# Substitutions in a nanobody against a phage connector protein

The target is a phage gp6-like head-tail connector protein, from a family that helps join a phage's head to its tail.

Target sequence: MEKSVLPLLKARLGISTDVRDPLLNAIISGIGSDCENTYGITLEEGKPEHILFVLDWATWKYQHPEDGTTPRSIQFRLKNLIIGKVGVSNEQSDVG

Starting nanobody sequence: EVQLVESGGGLVQPGGSLRLSCAASGFTFDDKQWIHWVRRAPGKGEELVARIILDLDFTYYADSVKGRFTISADISKNTAYLQMNSLRVEDTAVYYCARAKRGPFDYSSVAGIDHWGQGTLVTVSS

Here is the predicted structure of the unmutated complex.
């Protein structure tokens, strides 16, 4: 996720140097970890909607470093990702 | 230490209603935890009934209870609830409140639950 998102995030934030790359990569990696650990979602670099989702959330986190909340727009997109996953898992796992 | 204590079970006729409560202690419910109701009918395995994560306002219900049961939580009271309406004989089971900090890979299963209550018996009989 970092490889695909970092250049886009820097462009959106107007950052031209590499000095902040460790911070930006930590934010991107943290989003991926939150998705998998809290919500059970594995984000895929091959899916443009996942890349844009991480980009939007990382932008918000960078701009609001002391705010632990999740914006409503991100919450809605998370819910939709879960709904898509539940439909697939529900059909495959409920055979017993 | 995490403890979950269920209450509100009992004997009810088909078509009736019950409200189960789940009081948490040793931790505070927060909006990034998964709260579950799971049931075990006599001689059967565990069936996920409902789950919720509050920050997304996302709920999942087993097909067998969809439209009849409602999961909710009140963080200010550190309590979760299951409203059960239009009860049927097949709803007879011990009902467990359960918590997970981690999201499940399979939302229809009980995998990933880290803490369980002791259960409350619901008996639906004509």
């Amino acid at each position: 996720m970092e490889k695909s998102v970092l250049p886009l995030l820097k462009a959106r934030l107007g950052i031209s140097t590499d000095v902040r790359d460790p911070l930006l990569n930590a934010i991107i990696s943290g989003i991926g970890s939150d998705c998998e650990n809290t919500y059970g979602i594995t984000l895929e670099e091959g899916k443009p909607e996942h890349i844009l989702f991480v980009l939007d959330w990382a932008t918000w986190k960078y701009q609001h470093p002391e705010d632990g909340t999740t914006p409503r727009s991100i919450q809605f997109r998370l819910k939709n990702l879960i709904i898509g996953k539940v439909g697939v898992s529900n059909e495959q796992s409920d055979v017993g | 230490e995490v403890q979950l204590v269920e209450s509100g079970g009992g004997l009810v006729q088909p078509g009736g209603s019950l409200r189960l409560s789940c009081a948490a202690s040793g931790f505070t419910f927060d909006d990034k935890q998964w709260i579950h109701w799971v049931r075990r009918a006599p001689g059967k395995g565990e069936e996920l009934v409902a789950r919720i994560i509050l920050d997304l306002d996302f709920t999942y219900y087993a097909d067998s209870v969809k439209g009849r049961f409602t999961i909710s939580a009140d963080i200010s009271k550190n309590t979760a609830y299951l409203q059960m309406n239009s009860l049927r004989v097949e709803d007879t089971a011990v009902y467990y409140c359960a918590r997970a900090k981690r999201g499940p890979f399979d939302y229809s299963s009980v995998a990933g639950i880290d803490h369980w209550g002791q259960g409350t018996l619901v008996t639906v009989s004509s």

The site is mostly helical, with target N37, T38 and Y39 in one stretch and Q75 through V86 in another. The nanobody's CDR2 lies against target Y39 and the second stretch, while CDR3 reaches from target N37 to K85 and V86. Numbering runs sequentially along each chain and follows no antibody scheme. All structures and binding effects here are computed, not measured.

Each step modifies the baseline, the best design so far.

## Step 1: F105→Y and Y107→F

Our model suggests that F105→Y with Y107→F leaves recognition of the target about the same. In CDR3, position 105 trades a backbone hydrogen bond to target K85 for a hydrogen bond to target E36. Without its hydroxyl, residue 107 loses its bond to the target Y39 backbone and its K85 contact, but still touches I82 and V86. Gain and loss may cancel, and the start remains the baseline.

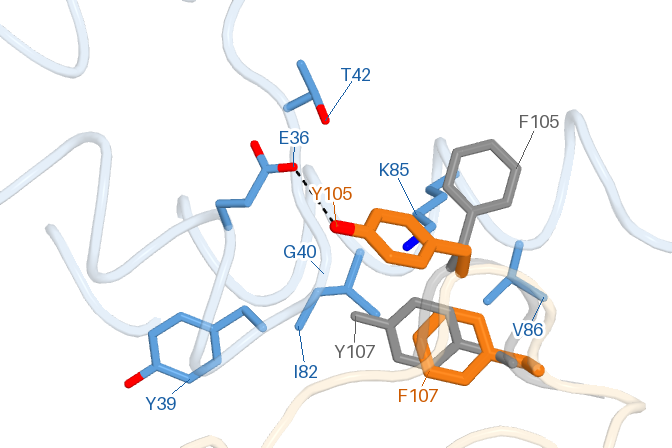
F105→Y and Y107→F, with old side chains gray, new ones orange, and target residues including E36, Y39, I82 and K85 blue. Each close-up shows one of several predicted models, with close polar atoms joined by dashes; the text follows the consensus of the predictions, so the two can differ.

## Step 2: D55→F and Y107→E

The variant with D55→F and Y107→E is predicted to bind far less tightly than the baseline. It cannot be placed reliably, so only the old contacts offer clues. Phenylalanine cannot reproduce the side-chain hydrogen bond from CDR2's D55 to target Y39, and glutamate would bring charge beside nonpolar target I82 and V86. Neither is kept.

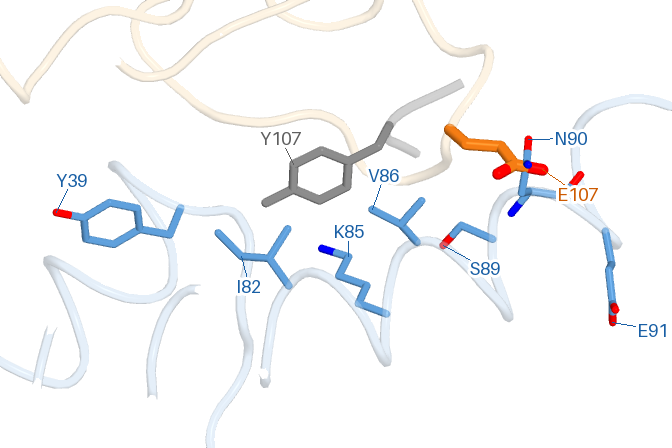
Y107→E, laid onto the baseline pose, near target Y39, I82, K85 and V86.

## Step 3: F58→Y and Y107→L

In silico, F58→Y with Y107→L should lower affinity, and the pair is dropped. The new contacts are uncertain. F58 in CDR2 rests against target K79, I82 and I83, a greasy patch where a hydroxyl might lack a partner, while leucine at 107 forfeits the bond to target Y39. This step cannot separate the two effects.

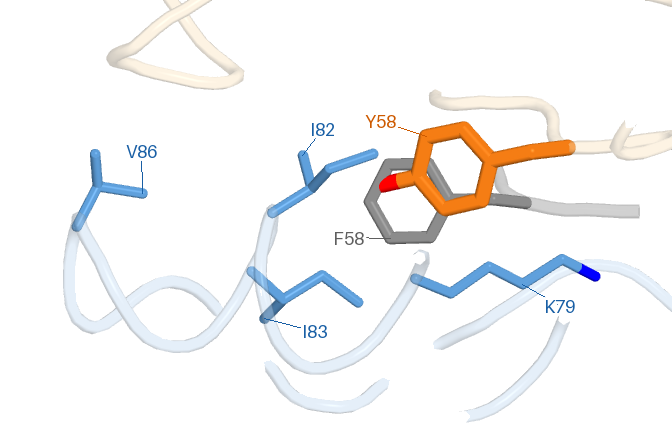
F58→Y beside target K79, I82, I83 and V86.

## Step 4: L56→D and D57→R

Where L56→D and D57→R are made, predicted affinity falls sharply, and no dependable structure emerges. L56 in CDR2 nestles among target Y39, Q75 and L78, where burying an aspartate is probably costly. D57 bonds to target K79 through its backbone, which arginine could in principle also do. The baseline stands.

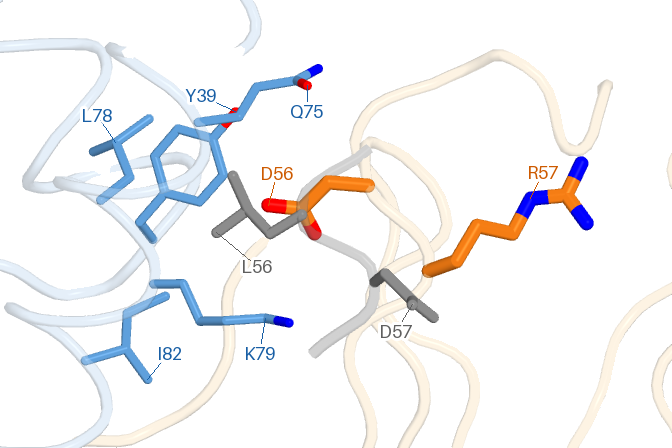
L56→D and D57→R, laid onto the baseline pose, near target Y39, Q75, L78 and K79.

## Step 5: R102→L and D106→L

Against the baseline, R102→L with D106→L is computed to be far worse, with an unresolved binding mode. R102 in CDR3 leans on target N37 and hydrogen-bonds to it, a bond leucine's side chain cannot make. D106 has no lasting target contact but might help shape the loop. Both substitutions are discarded.

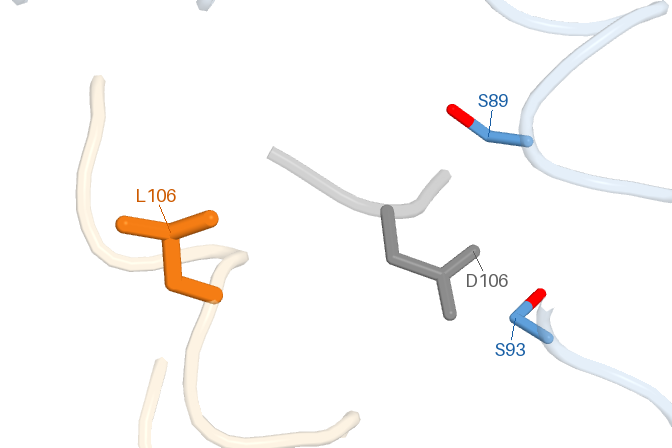
D106→L, laid onto the baseline pose, with target S89 and S93.

## Step 6: D55→E and F105→G

By the model's reckoning, the variant with D55→E and F105→G is a stronger binder than the baseline. Glutamate, one carbon longer than aspartate, keeps the hydrogen bond to target Y39 and also bonds to T70, while packing replaces the backbone bond to target Q75. G105 preserves the backbone bond to target K85, which needs no ring. The longer reach plausibly helps, though neither substitution is isolated. Both enter the baseline.

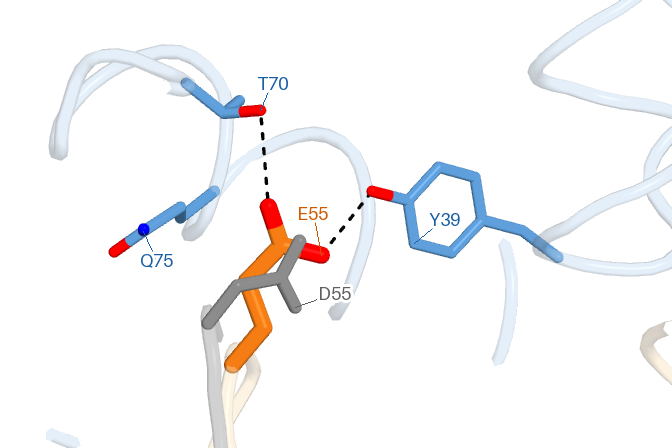
D55→E with target Y39, T70 and Q75.

## Step 7: T28→P and I52→M

Our model suggests that T28→P with I52→M has little effect on recognition. Neither position, in CDR1 and CDR2 respectively, touches the target consistently before or after, which may explain the tolerance. The baseline is unchanged.

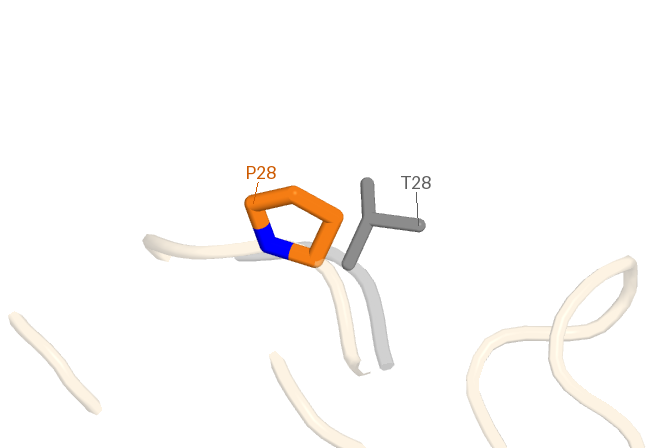
T28→P, with no target residue near enough to draw.

## Step 8: L56→Y

Taken alone, L56→Y is expected to make binding far weaker, and it is rejected. Leucine fits among target Y39, Q75, L78 and K79. The variant yields no trustworthy placement, but a larger, rigid ring probably crowds this space.

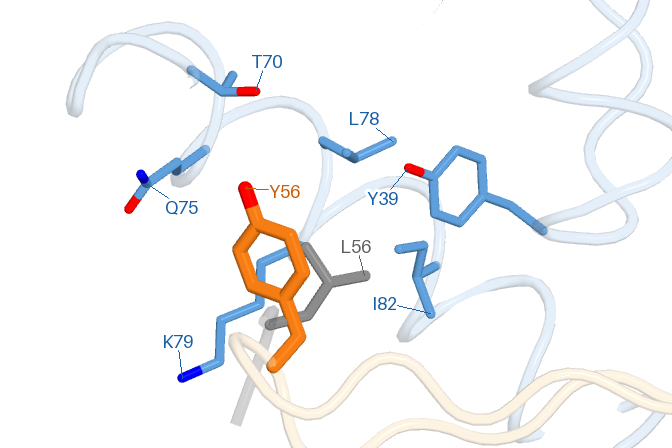
L56→Y among target Y39, Q75, L78 and K79.

## Step 9: L56→K

In silico, L56→K should greatly lower affinity. Its contacts cannot be assigned. Lysine is flexible, but it would put a positive charge near target K79 in place of leucine's branched, nonpolar tip. Polarity seems to matter here as well as shape, and L56 stays.

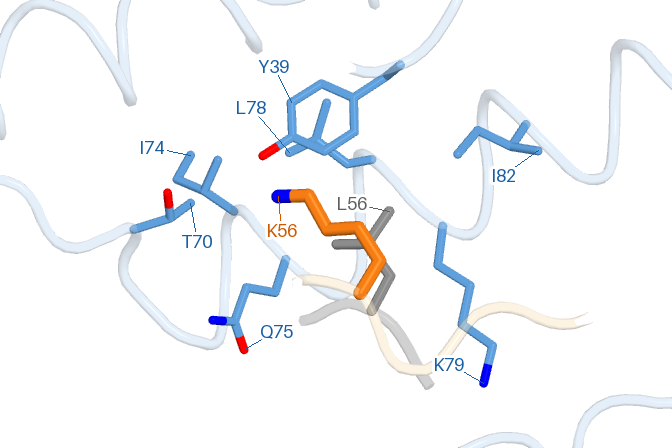
L56→K, laid onto the baseline pose, near target Y39, Q75, L78 and K79.

## Step 10: T59→A and Y107→F

Where T59→A and Y107→F are made, modelled affinity drops steeply and the complex becomes uncertain. T59 in CDR2 only grazes target N90, Q92 and S93, and losing the bond from Y107 to target Y39 is tolerated in step 1, in a different background. The contacts do not explain so large a loss. Neither substitution is kept.

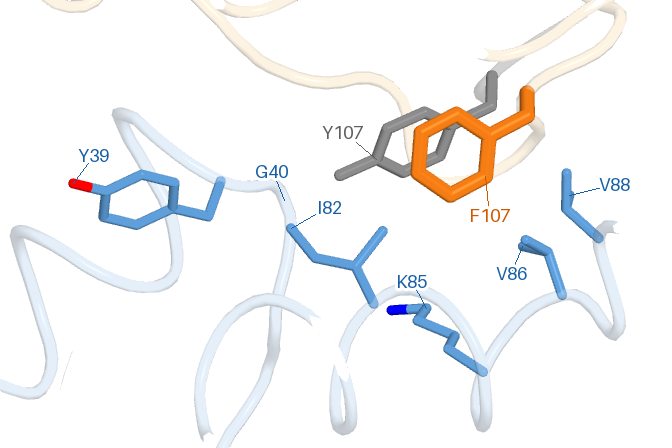
Y107→F near target Y39, I82, K85 and V86.

## Step 11: K101→T

Compared with the baseline, K101→T is computed to be roughly equivalent. Both side chains merely brush target N37 and T38, so this CDR3 charge appears to contribute little. The baseline retains lysine.

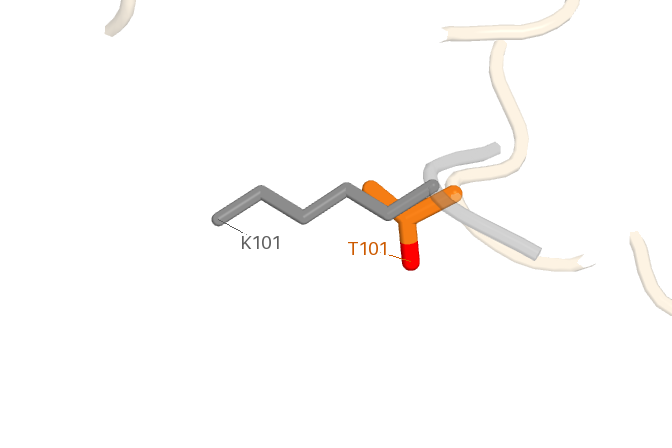
K101→T, with no target residue within drawing range.

## Step 12: D31→P and Y107→L

By the model's reckoning, D31→P with Y107→L gives a stronger binder. L107 gives up the hydrogen bond to target Y39 and the K85 contact, but stays against I82 and V86, natural partners for an aliphatic side chain. Position 31 in CDR1 has no persistent target contact either way.

The surrounding interface adjusts. The backbones of binder L56 and P104 gain hydrogen bonds to target K79 and K85, respectively. Meanwhile, binder K32 loses its bond to target Y39, D57 its backbone bond to target K79, and E55 its packing against target Q75.

Leucine may let the loops settle differently, or proline may stiffen CDR1. Since Y107→L also appears in the unfavorable pair of step 3, context seems to matter, and F58→Y becomes the likelier culprit there. D31→P and Y107→L are carried forward.

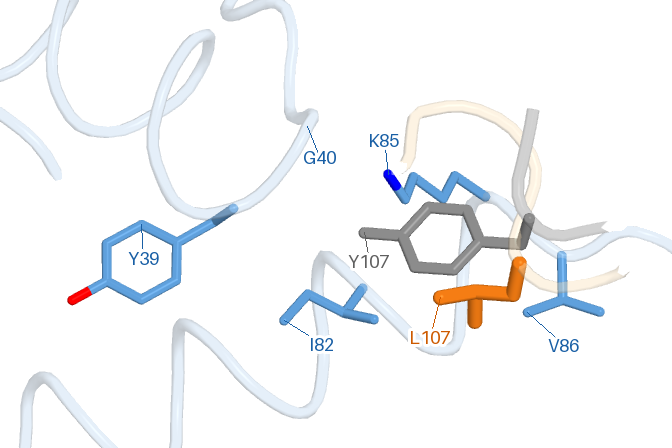
Y107→L beside target Y39, I82, K85 and V86.

## Step 13: I53→G and R102→K

Our model suggests that I53→G with R102→K severely hinders recognition, leaving no clear bound arrangement. Glycine removes the CDR2 side chain that supports target Y39. Lysine keeps arginine's charge but may miss its hydrogen bond to target N37. Either could be responsible, and both are dropped.

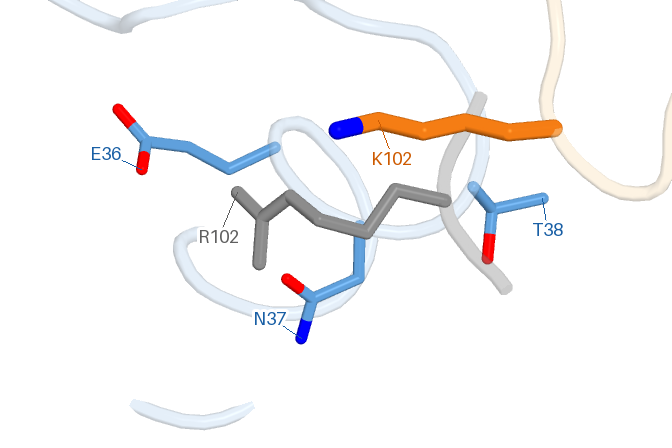
R102→K with target E36, N37 and T38.

## Step 14: E55→L and L56→E

Taken together, E55→L and L56→E are predicted to loosen binding greatly. The new geometry is unknown, but the swap appears to mismatch both positions: leucine's side chain cannot hydrogen-bond to target Y39 and T70, and glutamate would face nonpolar target L78. The baseline holds.

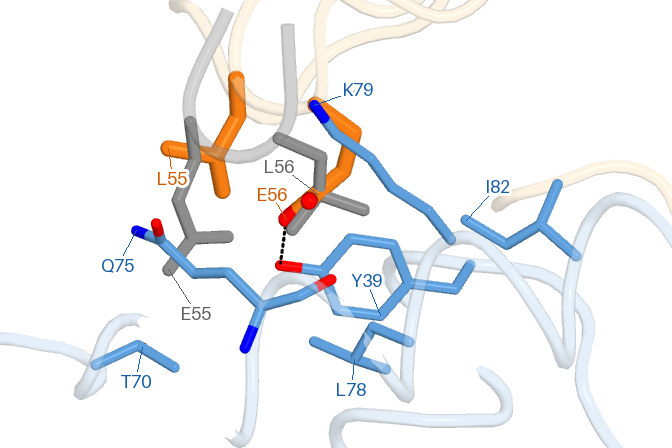
E55→L and L56→E near target Y39, T70, L78 and K79.

## Step 15: E55→K and F58→L

In silico, E55→K with F58→L should lower affinity substantially, and no convincing complex results. Lysine replaces a hydrogen-bond acceptor with a donor beside target Y39 and T70, while leucine probably covers less of target K79, I82 and I83 than the ring does. Neither is retained.

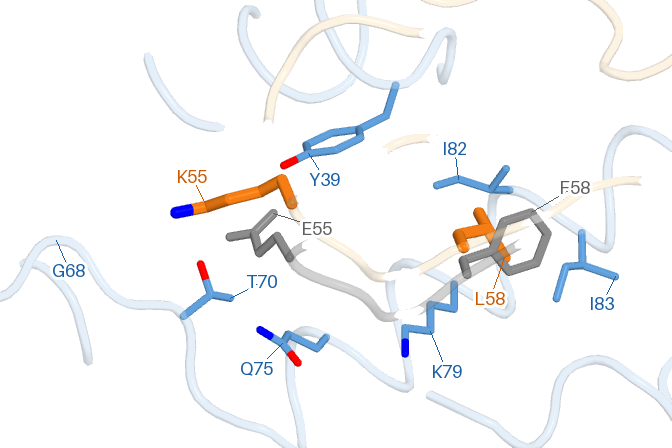
E55→K and F58→L near target Y39, T70, K79, I82 and I83.

## Step 16: G105→K

Where G105→K is made, predicted affinity climbs. Glycine's backbone bond to target K85 gives way to a salt bridge between the lysine and target E36. As the only substitution, it earns the credit, most likely through that charge pairing. It joins the baseline.

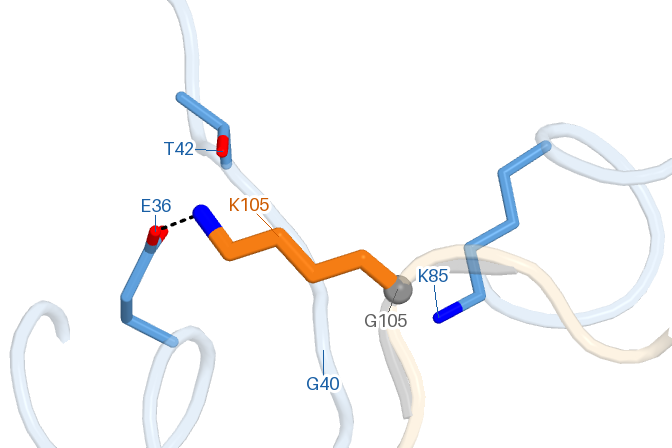
G105→K with target E36, G40, T42 and K85.

## The design with D31→P, D55→E, F105→K and Y107→L

The step 16 variant is the best overall and is predicted to bind far better than the start, with a confidently modelled interface.

Final sequence: EVQLVESGGGLVQPGGSLRLSCAASGFTFDPKQWIHWVRRAPGKGEELVARIILELDFTYYADSVKGRFTISADISKNTAYLQMNSLRVEDTAVYYCARAKRGPKDLSSVAGIDHWGQGTLVTVSS

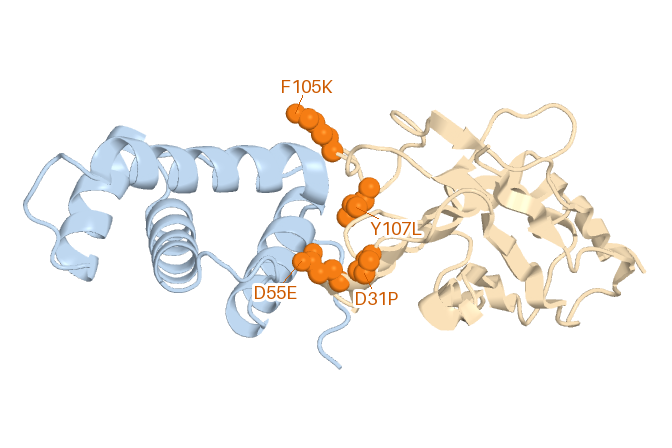
The final complex, with the target pale blue, the binder pale orange and side chains that differ from the start as orange spheres.

## What this target wants

The predictions favor a nonpolar core: binder I53 against target Y39, L56 among target Y39, Q75, L78 and K79, and binder W34, F58 and L107 around target I82. At the rim, they favor a glutamate at 55 reaching target Y39 and T70, an arginine at 102 bonding to target N37, and a lysine at 105 paired with target E36.

They most clearly disfavor a bulky ring or a charge at binder position 56. With less certainty, because the evidence comes from paired substitutions, they also argue against nonpolar or positive residues at 55, an acid at 107, and replacing I53, F58, T59 or R102.